Student: The target is an ATPase, with this sequence: MTERTTVSVDQFLAHPPAKVWRALTDSDLLARWLMPNDFRPVPGHRFTFRTTPRPGQGFDGVVHCEVLELDEPRRLRWAWRGGRLDTVVSWSLVPEGRGTRLFLEHAGFDPDDPVQRRTFTLLDGGWRSHVWSRLEQALAALA

The starting minibinder has this sequence: MKEMEREMDRLINELRNSEYSFEGLGVYQAYVAAAEKYRKKGVLSEKTFKAYDKEVVKLLKEVLASQ

Backbone model:
Amino acid sequence: MTERTTVSVDQFLAHPPAKVWRALTDSDLLARWLMPNDFRPVPGHRFTFRTTPRPGQGFDGVVHCEVLELDEPRRLRWAWRGGRLDTVVSWSLVPEGRGTRLFLEHAGFDPDDPVQRRTFTLLDGGWRSHVWSRLEQALAALA
Amino acid sequence: MKEMEREMDRLINELRNSEYSFEGLGVYQAYVAAAEKYRKKGVLSEKTFKAYDKEVVKLLKEVLASQ
């Protein structure tokens, strides 16, 4: 049996694709459900996800990203780099009734690197956890 | 050696204080990079690395469980 090297999850959201797209591409909204960032919806834009600053700690906690594909309101892809990773996160939005089925794939992990296998397991858990409830909460709060 | 210990201890403390799972994973990625750097320089022994790594694995499990 081949070791998994792609996180694949999907979720129905009772919100139209345009609203879901805002939550993925507005930096302030993205920060509410995922992480603080300087995302801009521009192909080739390099941005970061950052940890919360802590006084006297000095650590920047940075995931280095780049917008690879942006096809509003259907598809968004960004690079996810750092800590031996050189991976890609891909979002696809499919209309479903009056709502949206949101697909996430996180791919490009090296299965032969034990550090990346551990990181894959942690990210797979993270993407399958409370992030979807945080996204729903952010969507519900929008007008 | 002292620089290595200060940086590794700082990163582990940041992971312990992380409140978001992806924030904790970002700190973990920084930890991996730092550990690799100091192992390459020969200032982080296998024994010391294993001790740090045991604590980090414990902390990452706690971050994921809080979700």

All structures and shifts in binding here come from prediction, not measurement.

For the first trial, true or false: the E36W variant is predicted to outperform the starting design in binding the target.

Tutor: False, it is predicted to underperform. Binder Glu36, in helix 2, trades its charge for a bulky aromatic ring. Neither version can be placed reliably on the target, so contacts cannot explain the loss. The start remains the running best.

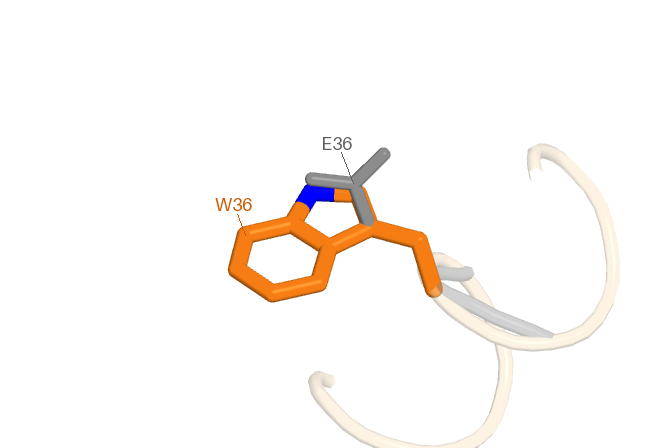
E36W with the old binder laid onto the new pose, the old side chain gray and the new orange; target residues, otherwise blue, are too distant to draw. Throughout, dashed lines are the polar contacts of just the one model drawn; some don't hold up in repeat predictions, and the text doesn't count them.

Student: Is predicted binding better after V56F, or not?

Tutor: Not better; about unchanged. Binder Val56, in helix 3, becomes a larger hydrophobic residue, but how the binder docks stays uncertain. The change is dropped.

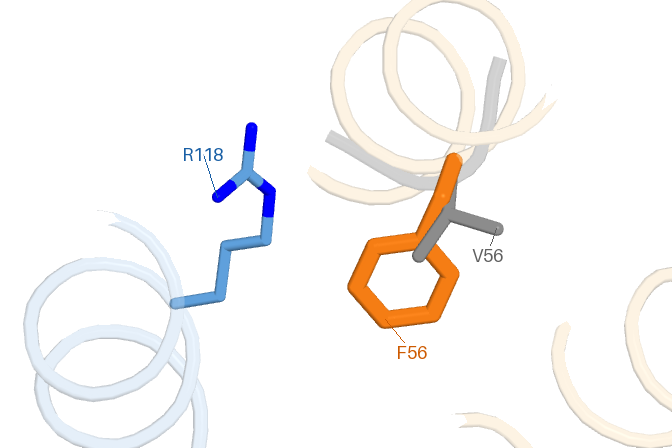
V56F with target Arg118, the old binder laid onto the new pose.

Student: Does V27L gain or lose predicted affinity compared with the running best?

Tutor: Neither; predicted affinity is roughly conserved. The longer Leu27, in binder helix 2, rests against target Arg54, whereas valine has no reliable placement to compare. That contact brings no evident benefit, and Val27 stays.

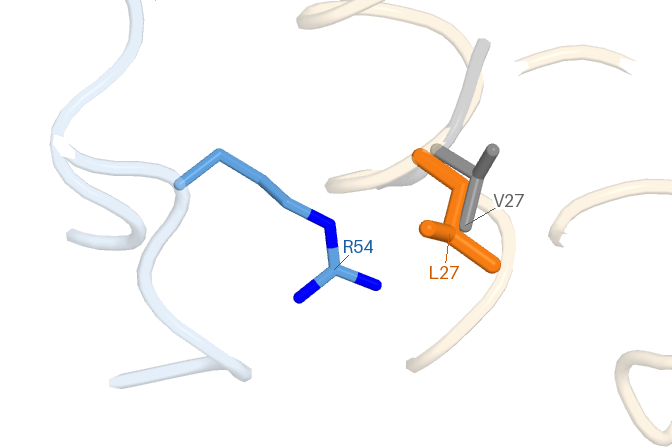
V27L with target Arg54, the old binder superimposed on the new pose.

Student: Would you classify E19R as affinity-enhancing, affinity-reducing or neutral?

Tutor: Affinity-enhancing, by prediction. The change reverses a charge in a binder loop. With Glu19 the docking is uncertain, and in the new model Arg19 only grazes target Leu122, too little to explain the gain. E19R is carried forward.

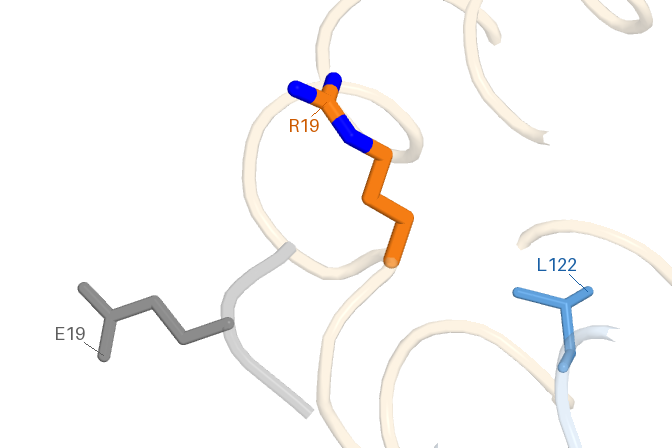
E19R with target Leu122, the old binder laid onto the new pose.

Student: True or false: L60I would outperform the running best.

Tutor: True, and by a large predicted margin. Leucine and isoleucine at this site in binder helix 3 both lie against target Arg118 and Leu122. The differences appear elsewhere: binder Ser21 now meets target Leu122 and Gly125, and binder Val57 meets target Arg118, while binder Glu23 loses a hydrogen bond to target Thr52. Isoleucine branches closer to the backbone, which may let the binder settle more snugly on this target helix. L60I joins E19R.

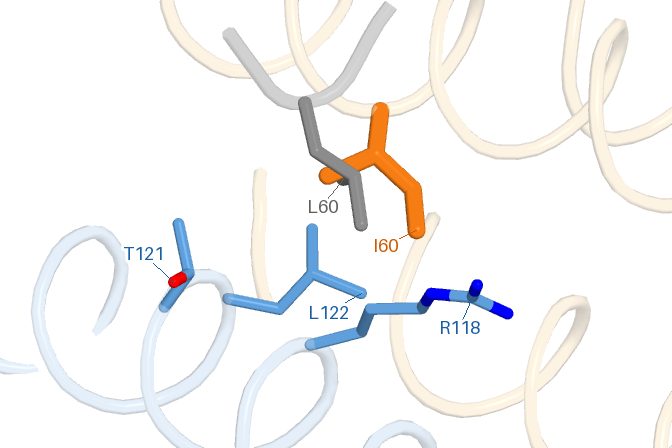
L60I with target Arg118, Thr121 and Leu122.

Student: Is binding expected to be better after F22M?

Tutor: No, it is predicted to be far worse. Phe22, in binder helix 2, nestles among target Leu34, Leu123, Gly126 and Trp127. Methionine keeps only Leu123, and binder Ser21 loses touch with target Gly125. A thin, flexible chain probably cannot fill this hydrophobic pocket as a broad ring does. Phe22 stays.

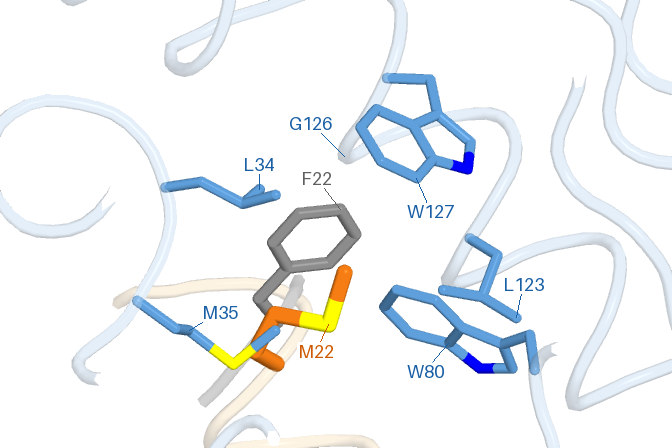
F22M with target Leu34, Met35, Trp80, Leu123, Gly126 and Trp127.

Student: Explain whether S21D gains or loses affinity against the running best.

Tutor: It loses a great deal of predicted affinity. Ser21, in binder helix 2, fits against target Leu122 and Gly125, while aspartate only brushes those two, Gly126 and Ser129. Two hydrogen bonds vanish, from binder Tyr28 to target Arg118 and from binder Gln67 to the backbone of target Gly125. New contacts, binder Ala30 with target Gln57 and binder Ile60 with target Thr121, do not compensate. The spot seems too tight for a larger, charged group, and serine stays.

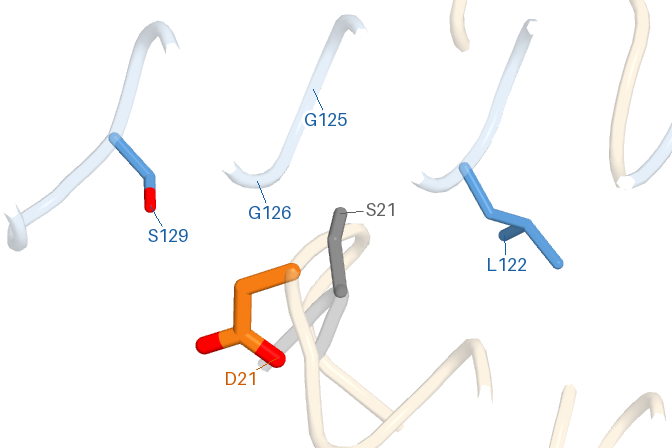
S21D with target Leu122, Gly125, Gly126 and Ser129.

Student: How would you classify E14D: enhancing, reducing or neutral?

Tutor: Affinity-reducing in the prediction. Glu14, in binder helix 1, forms a salt bridge with target Arg54. Aspartate has the same charge but holds no lasting contact, plausibly because it is one carbon shorter. Binder Ile60 gains target Thr121, but binder Ser21 loses its packing and binder Gln67 its hydrogen bond to target Gly125. Glu14 is retained.

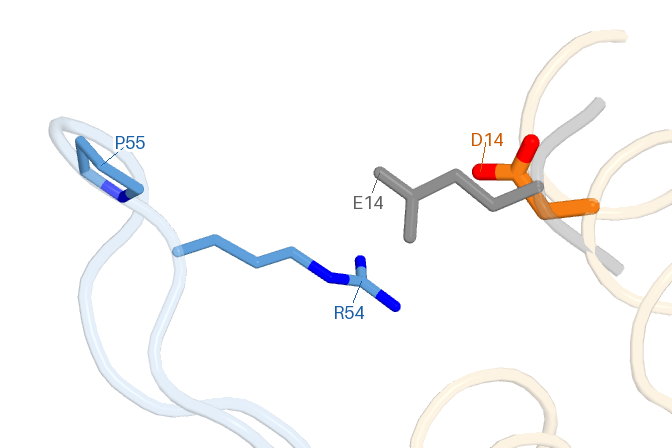
E14D with target Arg54 and Pro55.

Student: True or false: L64V is predicted to bind better than the running best.

Tutor: True, it is expected to outperform it. Leu64, in binder helix 3, contacts only target Thr121, whereas the smaller valine also meets Leu122 and Gly125. Binder Val27 picks up target Arg54, and binder Ile60 picks up target Thr121. A shorter side chain may allow the two helices to approach more closely. L64V is carried forward with E19R+L60I.

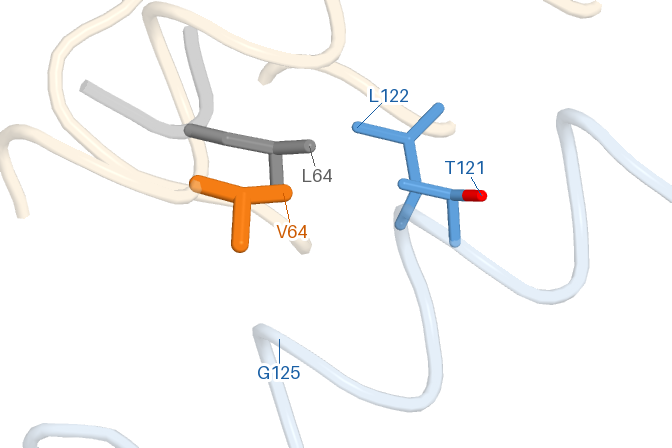
L64V with target Thr121, Leu122 and Gly125.

Student: Is modelled binding better after Y20D, or not?

Tutor: Better, yes, in the model. Binder Tyr20, in a loop, leans on target His130. Aspartate keeps that contact and adds a salt bridge to target Arg134, a likely source of the gain. Binder Ser21 also gains a hydrogen bond to the backbone of target Leu122, and binder Phe22 reaches target Met35, though binder Val27 leaves target Arg54. Y20D enters the running best.

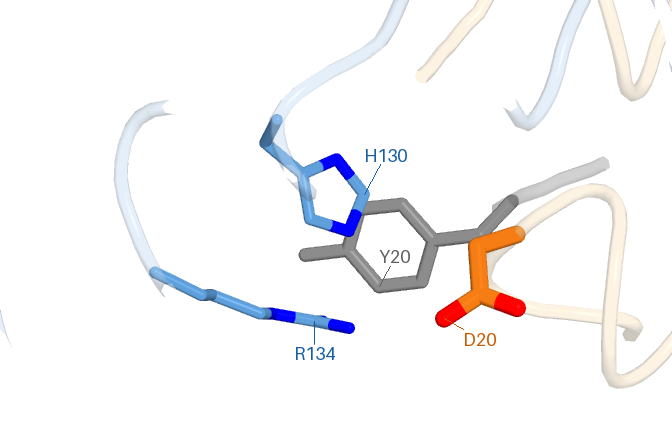
Y20D with target His130 and Arg134.

Student: Does F22I gain or lose affinity for the target?

Tutor: It loses predicted affinity. The ring of binder Phe22 touches target Leu34, Met35, Leu123, Gly126 and Trp127; isoleucine keeps only Met35 and adds His130. As with methionine, being hydrophobic appears insufficient without the ring's size and flat shape. Phe22 stays.

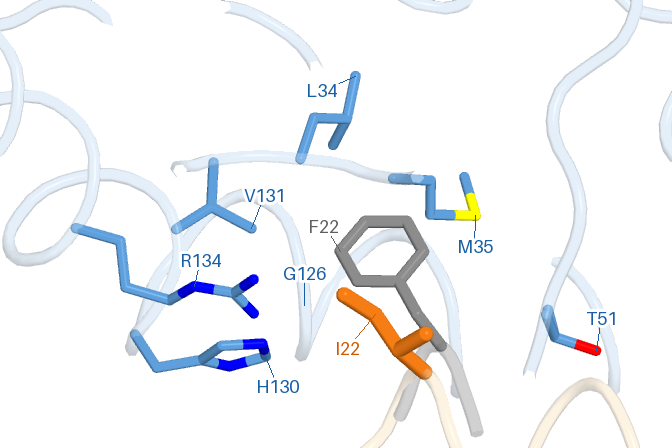
F22I with target Leu34, Met35, Thr51, Gly126, His130, Val131 and Arg134.

Student: Is L59I affinity-enhancing, affinity-reducing or neutral?

Tutor: Neutral, as computed. Neither side chain at this position in binder helix 3 stays in contact with the target, which may be why the swap matters little. Binder Glu23 comes to rest against target Arg54 without evident benefit. Leu59 is kept.

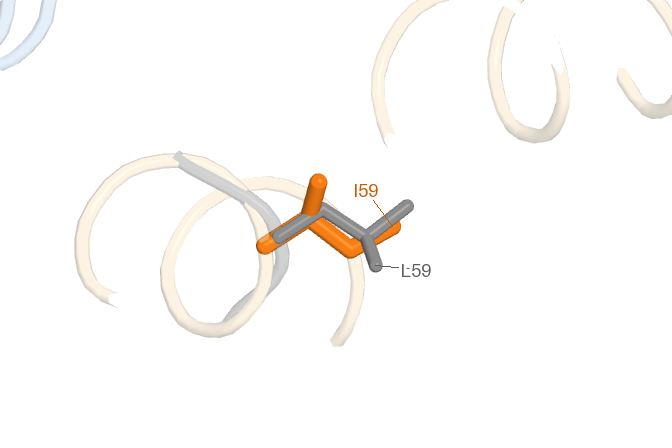
L59I, with no target residue near enough to draw.

Student: True or false: M1N would outperform the running best.

Tutor: False, the two are predicted to roughly tie. The binder's first residue sits in a loop and has no persistent target contact as methionine or asparagine. Binder Glu23 again gains contact with target Arg54, and the change is not adopted.

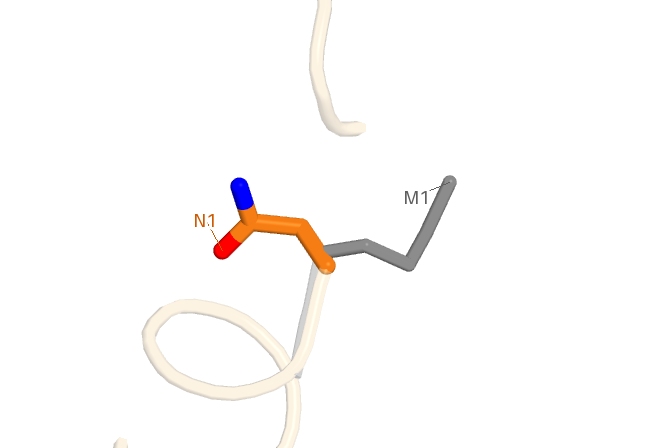
M1N, with no target residue close enough to show.

Student: Is predicted binding better after Y28F, or not?

Tutor: Not better; the prediction is about unchanged. Tyr28, in binder helix 2, lies against target Val115, Arg118 and Leu122 and hydrogen-bonds to Arg118. Phenylalanine lacks the hydroxyl and loses that bond but preserves the packing, suggesting that the ring does most of the work. Tyr28 stays.

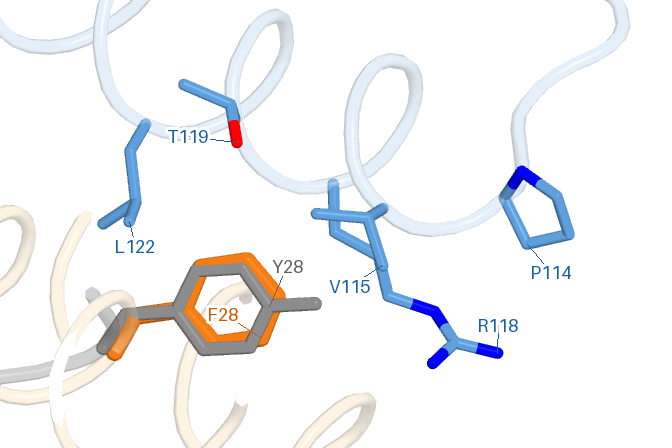
Y28F with target Pro114, Val115, Arg118, Thr119 and Leu122.

Student: Explain whether G24A gains or loses affinity.

Tutor: Neither; modelled affinity is about the same. Gly24, in binder helix 2, hardly reaches target Leu122, while alanine's methyl group presses against it. Binder Gln29 also gains target Gly83, but binder Tyr28 loses target Leu122 and binder Ile60 loses target Arg118. The gains and losses may cancel, and Gly24 remains.

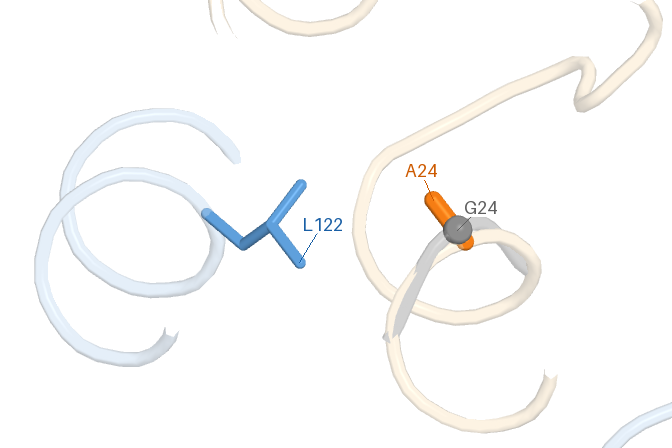
G24A with target Leu122.

Student: Classify V64L as affinity-enhancing, affinity-reducing or neutral.

Tutor: Affinity-reducing, by prediction. Binder Val64 touches target Thr121, Leu122 and Gly125, and restoring leucine leaves only Thr121. This mirrors L64V and supports the idea that a compact side chain fits better here. Val64 stays.

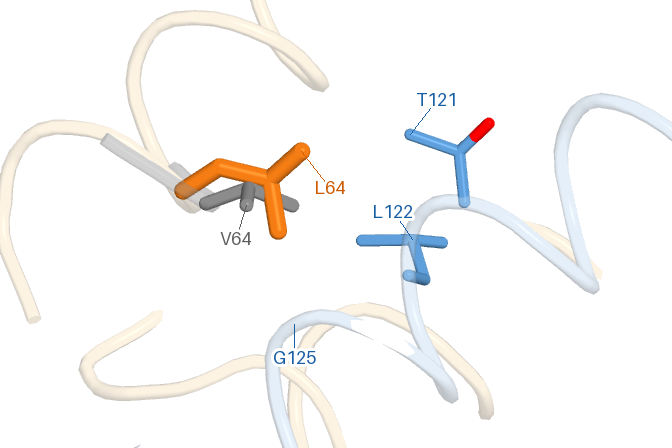
V64L with target Thr121, Leu122 and Gly125.

Student: Which design ranks best overall?

Tutor: The E19R+Y20D+L60I+L64V variant. It is predicted to bind far better than the start, and its interface is modelled with confidence. Its sequence is: MKEMEREMDRLINELRNSRDSFEGLGVYQAYVAAAEKYRKKGVLSEKTFKAYDKEVVKLIKEVVASQ

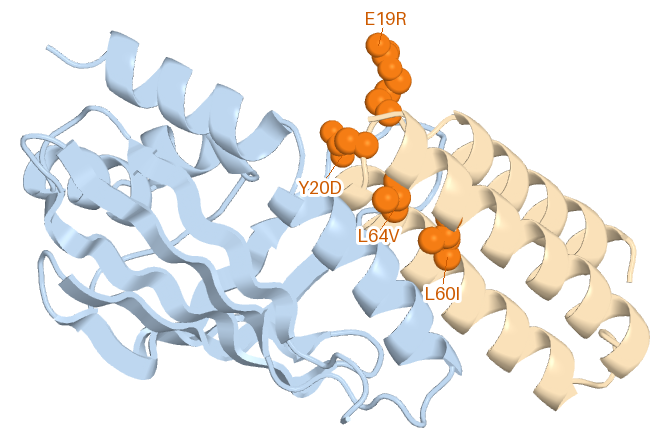
The whole final complex, with the target pale blue, the binder pale orange and side chains that differ from the start as orange spheres.

Student: What does this target want from a binder?

Tutor: The predictions favor an aromatic anchor with close packing beside it. Binder Phe22 fills the pocket formed by target Leu34, Met35, Leu123, Gly126 and Trp127. Next to it, a small, uncharged Ser21 hydrogen-bonds to the backbone of target Leu122. Along the target helix bearing Arg118, Thr121, Leu122 and Gly125, they favor hydrophobic side chains that branch near the backbone, binder Ile60 and Val64. Either tyrosine or phenylalanine serves at binder position 28.

Around that core, acidic binder residues pair with target arginines: Asp20 with Arg134, Glu23 with Arg54 and Asp53 with Arg118, though only the first pairing is probed by a direct change. Glutamate is favored over aspartate at binder position 14, where the final model has it against target Gln57 instead of Arg54. Arginine is favored over glutamate at binder position 19, for reasons the contacts leave open.

On the binder, the predictions argue against methionine or isoleucine at 22, aspartate at 21, leucine at 60 or 64 and, without a structural explanation, tryptophan at 36. Extra bulk at 24, 27 or 56 brings no clear predicted gain, nor do the swaps at 1 and 59, which lack lasting contact with the target.